Substitutions in a nanobody against a Pannonibacter aldolase

An aspartate on one helix of the target, 2,4-dihydroxyhept-2-ene-1,7-dioic acid aldolase from Pannonibacter, sits ringed by aromatic and arginine side chains from the starting nanobody's CDR2 loop.

Target: MTTETTTLPTRRCIVETEKASRYLQQLCKHFQHKIPAEFDTEQGKITFPMGVCTLKAEGTRLTMDVTAADSAALDRLQDVVGSHFIRFAFREPQELSWQAA

Starting nanobody: QLQLVETGGGLVKPGGSLRLSCVVSGFTIRGYAMAWVRQAPGKELEWVSTIFAYRGRTYYEDSVRGRFTISTDNAKNTLYLQMSSLKPEDTAVYYCARDPDMIFAKIEDLDPWGQGTQVTVSS

Predicted complex (target, then binder):
Amino acid sequence: MTTETTTLPTRRCIVETEKASRYLQQLCKHFQHKIPAEFDTEQGKITFPMGVCTLKAEGTRLTMDVTAADSAALDRLQDVVGSHFIRFAFREPQELSWQAA
Amino acid sequence: QLQLVETGGGLVKPGGSLRLSCVVSGFTIRGYAMAWVRQAPGKELEWVSTIFAYRGRTYYEDSVRGRFTISTDNAKNTLYLQMSSLKPEDTAVYYCARDPDMIFAKIEDLDPWGQGTQVTVSS
């Protein structure tokens, strides 16, 4: 018998902000003309060449998950998503922390 | 008024070293990927290196890996390229540029650009 299949690695960043939905929509809208992005006011999914970012806005909580095949791709996704968030959140500076999920 | 100004180019012998600087004004580099791109005489633009200033992660074209080091000084809003073990084929005008989309590292997507600094490697 083969071993159980593992899920793809995911890293998670949680940001507390009154603008959670605004940032979610801004991130998804920024990318949608270049790569597949689907979103509404509470959930988003951006499909990058190297993996997937999913977003959830729950009141004042923005959750950003990046999922990819290996750690190099995860590092790249964290850099892209994190840098864009930092750019858009310039009026409320943040220190982003990413954890294995 | 976005402005990128490169300095540090010059004439150097093979095996030598140079450090290029790119002073940035009009935006804060931490929210962007910053790149070095070069153009040798009669050749197309060639991507050299990118840094995501947010975490300092770096990427290099294969022919310069191990010889060139890209870095930033976020306090000075400045991008650097430390070049070592220089070869005649590194002769080019070197440009710094910003990558606003950060996905594909396509040269046509870079905006804005500096005016470039000449690097000449010859015996």

That aspartate is D79, with each chain numbered sequentially rather than by an antibody scheme. The structures and effects on binding are a model's presumably reasonable guesses, not measurements. Every substitution is in the binder, and each design builds on the current lead, initially the starting nanobody.

1. Q: G31 in CDR1 makes a backbone hydrogen bond to target R87, while D109 in CDR3 has no steady contact. How does G31→I with D109→W stack up against the current lead? A: Behind it in predicted binding. W109 meets target K34 and I35, but I31 only grazes R87, and binder Y54 loses target L96 and W98, which may outweigh the gain.

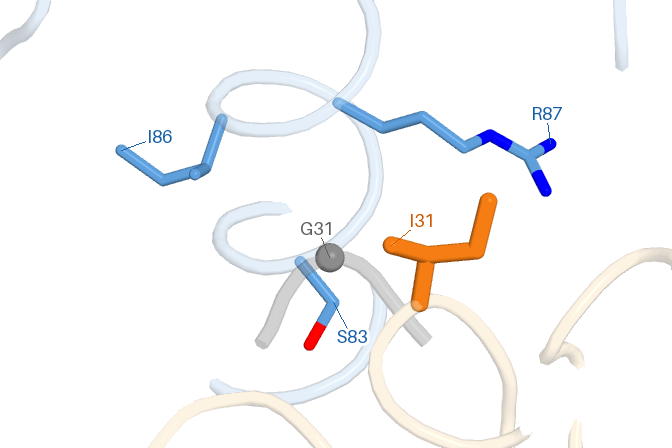
G31→I near target S83, I86 and R87, with the old residue gray, the new orange and the target's blue. Dashes in these pictures mark polar contacts in a single prediction; the description keeps to bonds found in a majority of the models.

2. Q: In CDR3, D101 forms a salt bridge with target K34, and I103 lies against target F31, I35, F48 and P49. Do D101→N and I103→L make a better or worse binder? A: Worse, as modelled. N101 hydrogen-bonds to target H30 and H84, and L103 keeps only F31 and F48. The lost salt bridge and reduced packing may both contribute.

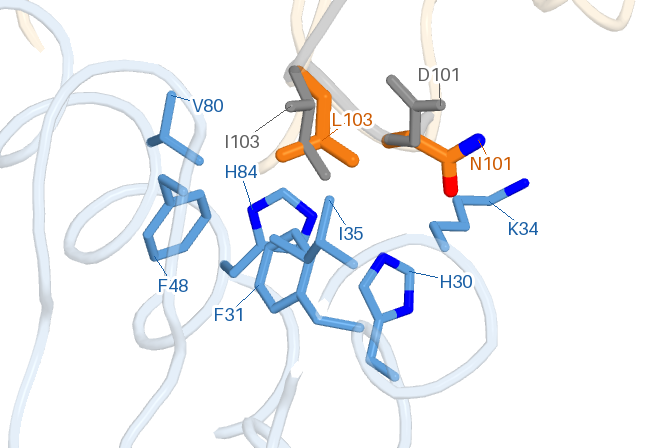
D101→N and I103→L among target H30, F31, K34 and F48.

3. Q: F52 in CDR2 covers target R76, D79 and V80, while D109 lacks a steady partner. Is F52→S with D109→W positive, negative or null for affinity? A: Negative, by prediction. The binder cannot be placed reliably, so contacts offer no explanation.

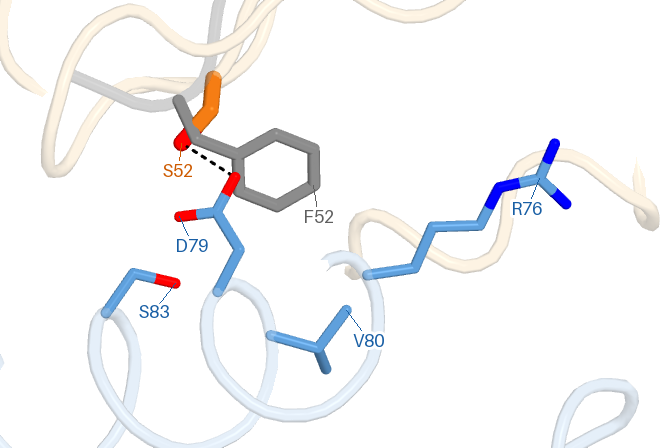
F52→S beside target R76, D79, V80 and S83.

4. Q: G31 bonds to target R87, F52 covers the helix around target D79, and I103 occupies the hydrophobic patch around target F48. Is the design with G31→I, F52→S and I103→L worse than the current lead? A: No, it is predicted to bind better, and all three carry forward. S52 hydrogen-bonds to target D79 and S83, while I31 and L103 make only glancing contact. A small hydroxyl plausibly suits this polar spot, but each substitution has also appeared in a losing design, so the combination seems to matter.

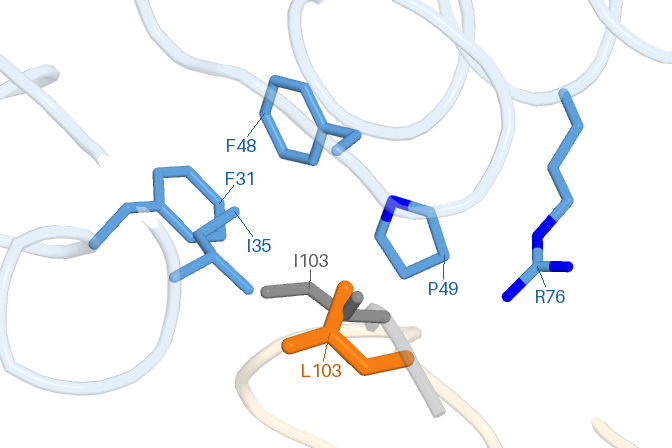
I103→L among target F31, I35, F48 and P49.

5. Q: In CDR3, D101 bonds to target H30 and pairs with target K34, which binder K106 brushes. How does D101→M with K106→R compare with the current lead? A: Ahead in computed binding, and both are kept. M101 rests against target H30, F31 and K34, while R106 stays peripheral. Nonpolar contact with the rings and lysine stem may be worth more than the salt bridge, though neither substitution is tested alone.

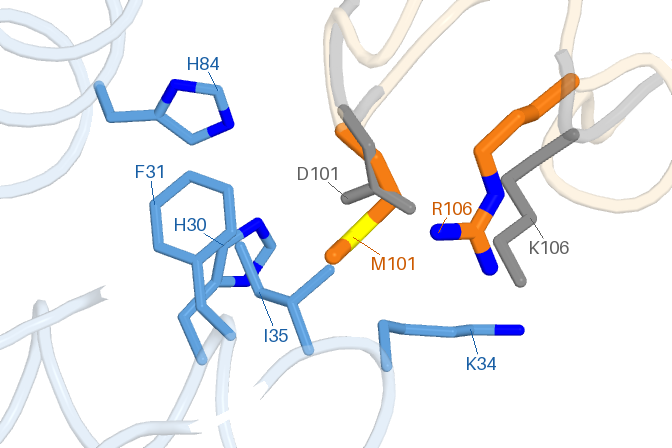
D101→M and K106→R near target H30, F31, K34 and I35.

6. Q: Y32 in CDR1 leans on target R87, and Y54 in CDR2 on target S83, I86 and L96. Would Y32→G with Y54→A improve or weaken the binder? A: Weaken it greatly, the model predicts. No dependable complex emerges, perhaps because so much aromatic surface is gone.

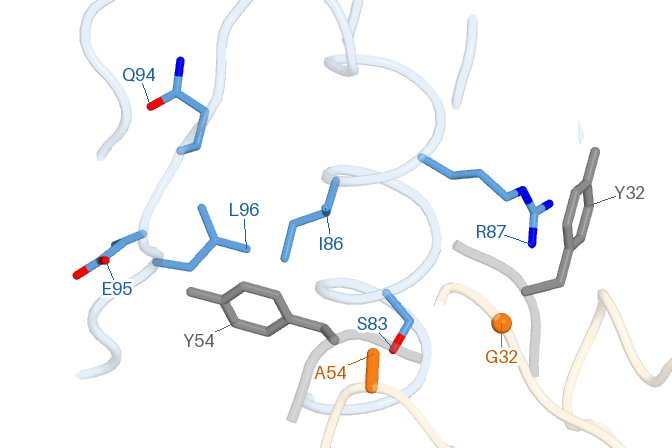
Y32→G and Y54→A near target S83, I86, R87 and L96.

7. Q: Y59 in CDR2 hydrogen-bonds to target D79 and, like F104 in CDR3, touches target R76. How do Y59→H and F104→S rate for affinity? A: Negative, as computed. H59 bonds to R76 instead of D79, and S104 merely skims target P49. Losing the D79 bond and the phenyl ring probably costs more than is gained.

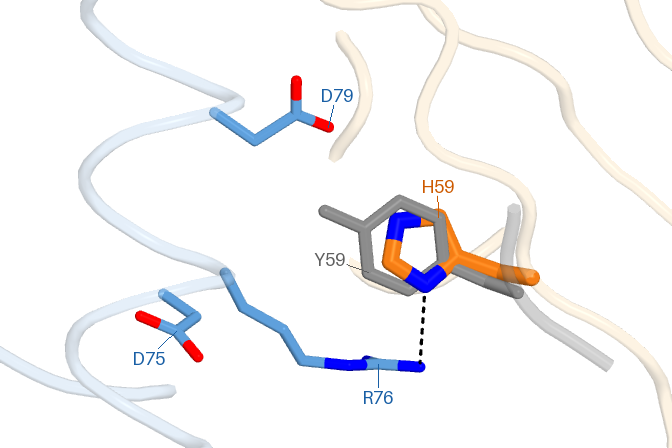
Y59→H beside target D75, R76 and D79.

8. Q: R57 in CDR2 lies along target D75 and D79. In CDR3, P100 makes backbone bonds to target H30, H84 and R87, and L103 touches target F48. Is binding worse with R57→H, P100→L and L103→I? A: Yes, it is predicted to be. L100 preserves the backbone bonds, H57 loses D75, and I103 shifts to target I35 and P49. Histidine's shorter reach may be partly responsible.

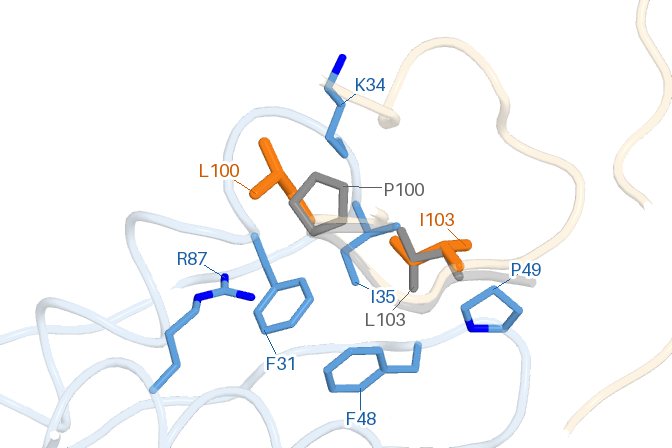
P100→L and L103→I near target I35, F48, P49 and R87.

9. Q: In CDR3, A105 has no steady contact, and D109 now forms a salt bridge with target K34. Where does A105→P with D109→W stand against the current lead? A: Ahead in modelled binding, so both stay. W109 lies against K34, and binder F104 gains a backbone bond to target R76. P105 has no lasting contact but may stiffen the loop. W109 also appears in designs 1 and 3, so it cannot simply take the credit.

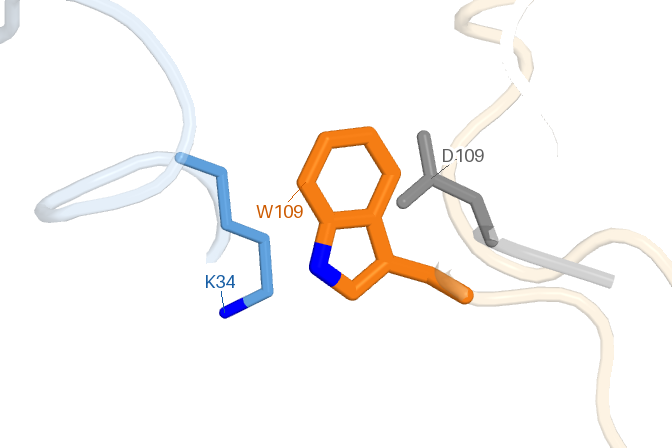
D109→W beside target K34.

10. Q: S52 hydrogen-bonds to target D79, and F104 holds target R76. Do S52→R and F104→Y yield a better or worse binder? A: A far worse one, by prediction, with no trustworthy placement. Arginine may be too long for the space beside D79 despite its complementary charge.

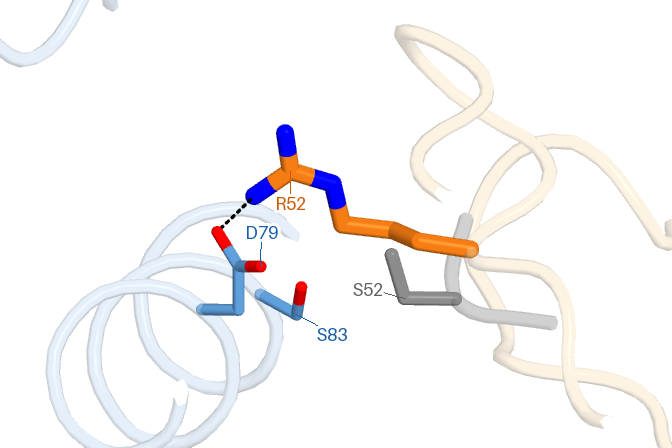
S52→R beside target D79 and S83.

11. Q: Y32 touches target R87, Y54 spans target S83, I86 and L96, and F104 meets target R76. Are Y32→V, Y54→Q and F104→R together positive, negative or null? A: Strongly negative for predicted affinity, and the binder's position is uncertain. Lost rings and a positive charge near R76 are plausible causes.

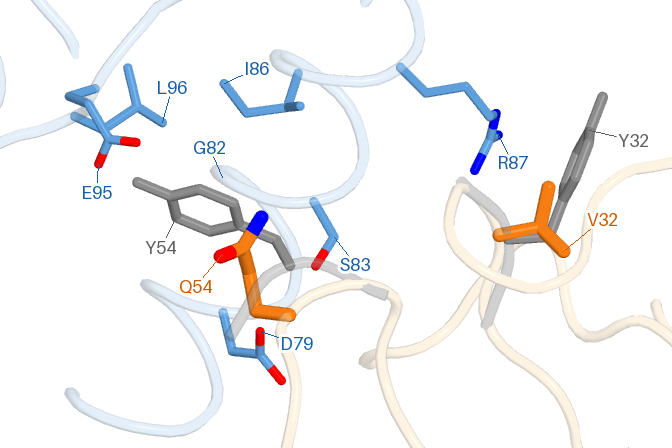
Y32→V and Y54→Q, laid onto the earlier design's pose, near target S83, I86, R87 and L96.

12. Q: Y32 rests on target R87, and Y54 hydrogen-bonds to the backbone of target L96. Is the design with Y32→D and Y54→H worse than the current lead? A: Yes, far worse in computed binding. D32 forms a salt bridge with R87, and H54 keeps target S83 and I86 but loses L96. Binder R55 also parts from target E95. The new charge pair apparently cannot compensate.

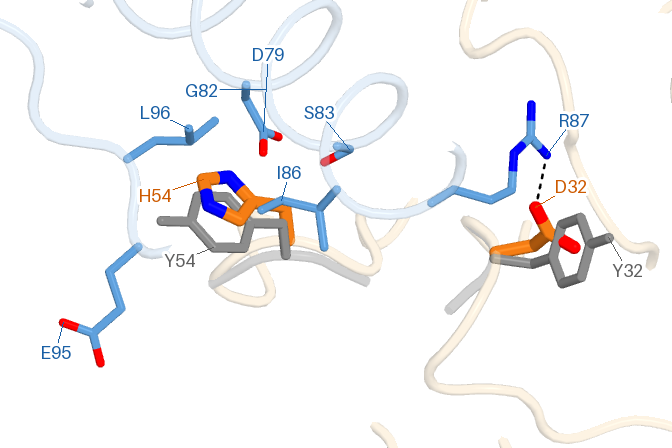
Y32→D and Y54→H near target S83, I86, R87 and L96.

13. Q: Y54 and Y59 hydrogen-bond to target L96 and D79, respectively. How does Y54→F with Y59→D measure up? A: Far behind in predicted binding, without a reliable complex. Both hydroxyls disappear, and D59 may repel D79.

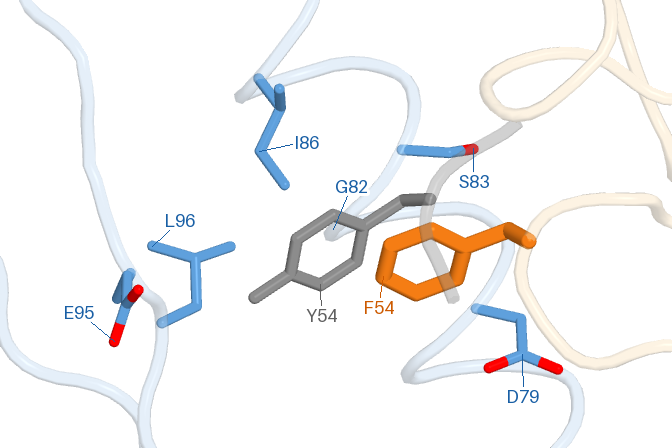
Y54→F near target S83, I86 and L96.

14. Q: Y59 bonds to target D79 and joins F104 against target R76. Do Y59→R and F104→Q help or hurt binding? A: They are expected to hurt. Q104 hydrogen-bonds to R76, but R59 loses the D79 bond and brings its positive charge close to R76, probably causing repulsion.

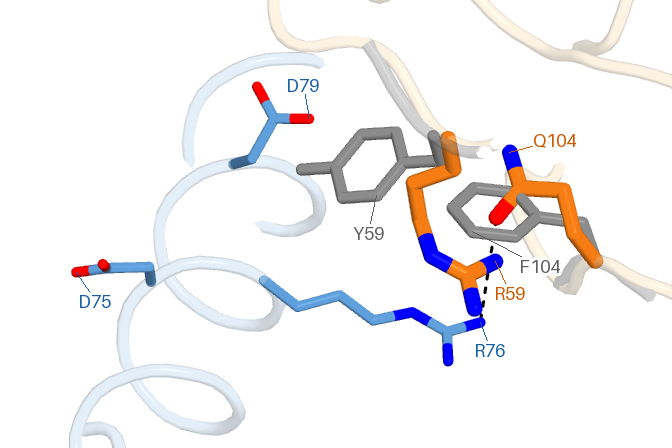
Y59→R and F104→Q near target D75, R76 and D79.

15. Q: R57 and Y59 together cover target D75, R76 and D79. What is the effect of R57→G with Y59→E on affinity? A: Negative, in the model. G57 scarcely reaches D79, and E59 only brushes R76. Leaving this stretch of helix uncovered is the likely cost.

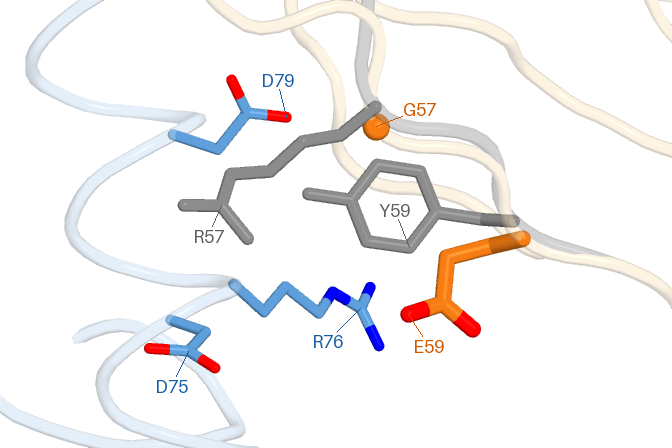
R57→G and Y59→E beside target D75, R76 and D79.

16. Q: Y32 contacts target R87, while R57 and Y59 flank target D79. Is binding poorer with Y32→F, R57→F and Y59→D? A: Yes, far poorer by prediction, and no clear arrangement emerges. Removing a positive charge and adding a negative one near target D75 and D79 may be to blame.

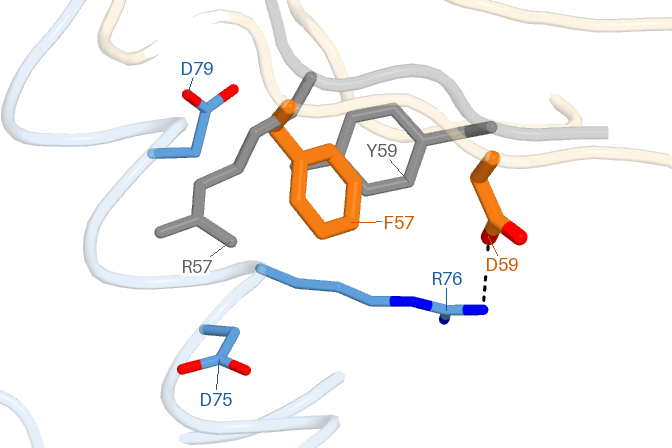
R57→F and Y59→D beside target D75, R76 and D79.

17. Q: S52 bonds to target D79, and L103 nestles among target F31, I35 and F48. How does S52→K with L103→I fare against the current lead? A: Far behind in modelled binding, with its placement unresolved. As in design 10, a long cation at 52 may fit badly, though neither design isolates it.

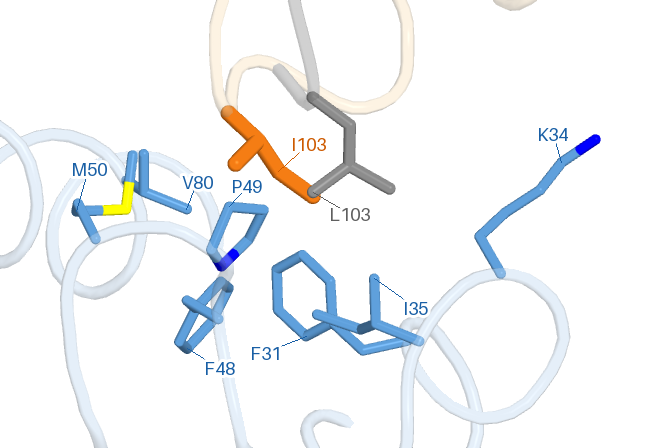
L103→I among target F31, I35, F48 and P49.

18. Q: A53 in CDR2 grazes target S83, and M102 in CDR3 lies across target D79, V80 and H84. Do A53→V and M102→Y make a stronger or weaker binder? A: Much weaker, as predicted. V53 still only grazes S83. Y102 bonds to target S83 and R76 but leaves D79, and binder R55 loses target E95 and L96. The extra bulk may displace CDR2.

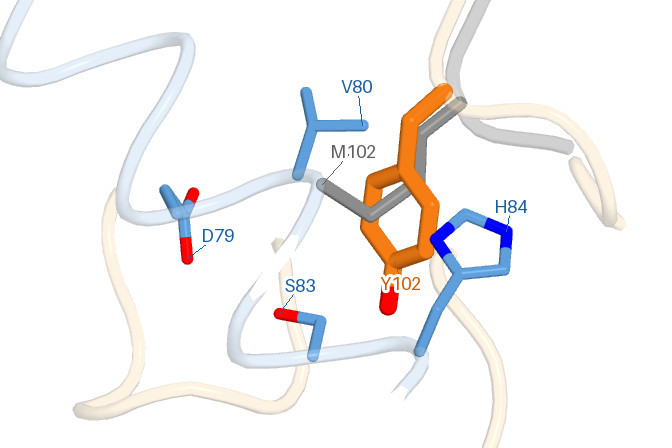
M102→Y among target D79, V80, S83 and H84.

19. Q: I31 touches target R87, M102 the helix around target V80, and W109 target K34. Are I31→G, M102→G and W109→D positive, negative or null together? A: Negative for computed affinity. G31 regains its backbone bond and D109 its salt bridge, but G102 hardly reaches the helix, and binder Y54 and R55 lose target L96 and E95. The gap left by methionine may contribute.

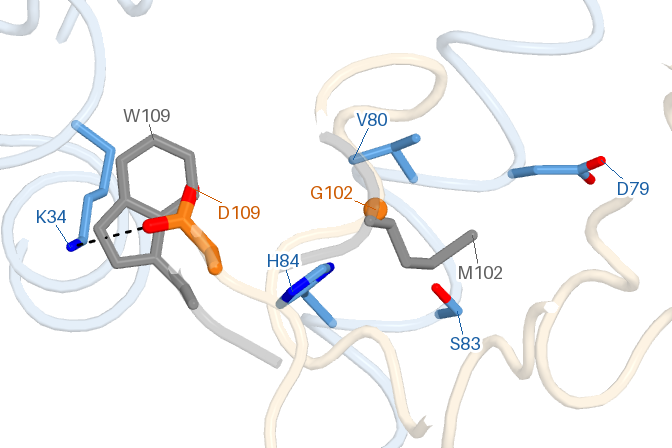
M102→G and W109→D near target K34, D79, V80 and H84.

The best overall is design 9, which carries G31→I, F52→S, D101→M, I103→L, A105→P, K106→R and D109→W. It is predicted to bind far better than the start, with a confidently modelled interface.

Final nanobody: QLQLVETGGGLVKPGGSLRLSCVVSGFTIRIYAMAWVRQAPGKELEWVSTISAYRGRTYYEDSVRGRFTISTDNAKNTLYLQMSSLKPEDTAVYYCARDPMMLFPRIEWLDPWGQGTQVTVSS

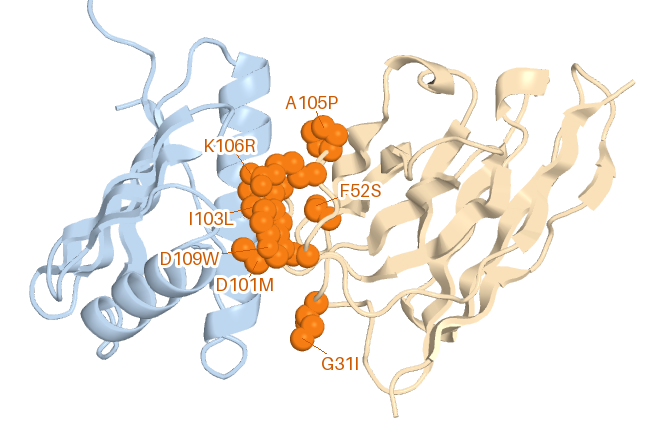
The final complex, with the target pale blue, the binder pale orange and side chains that differ from the start as orange spheres.

Because substitutions always come in groups, preferences at single positions are inferences. Around target D79, the predictions favor a small hydroxyl at binder position 52, arginine at 57 and tyrosine at 59. They also favor I31 and Y32 against target R87, Y54 against target S83, I86 and L96, and R55 paired with target E95.

In CDR3, they favor backbone bonds at 100 followed by nonpolar side chains: M101 by target H30, F31 and K34, M102 over target V80 and H84, L103 in the patch around target F48, and F104 against target R76. W109 covers target K34, with P105 possibly steadying the loop.

The predictions argue against long cations at binder position 52, either charge at 59, replacing the tyrosines at 32 and 54, removing the side chain at 102, and enlarging 53 and 102 together.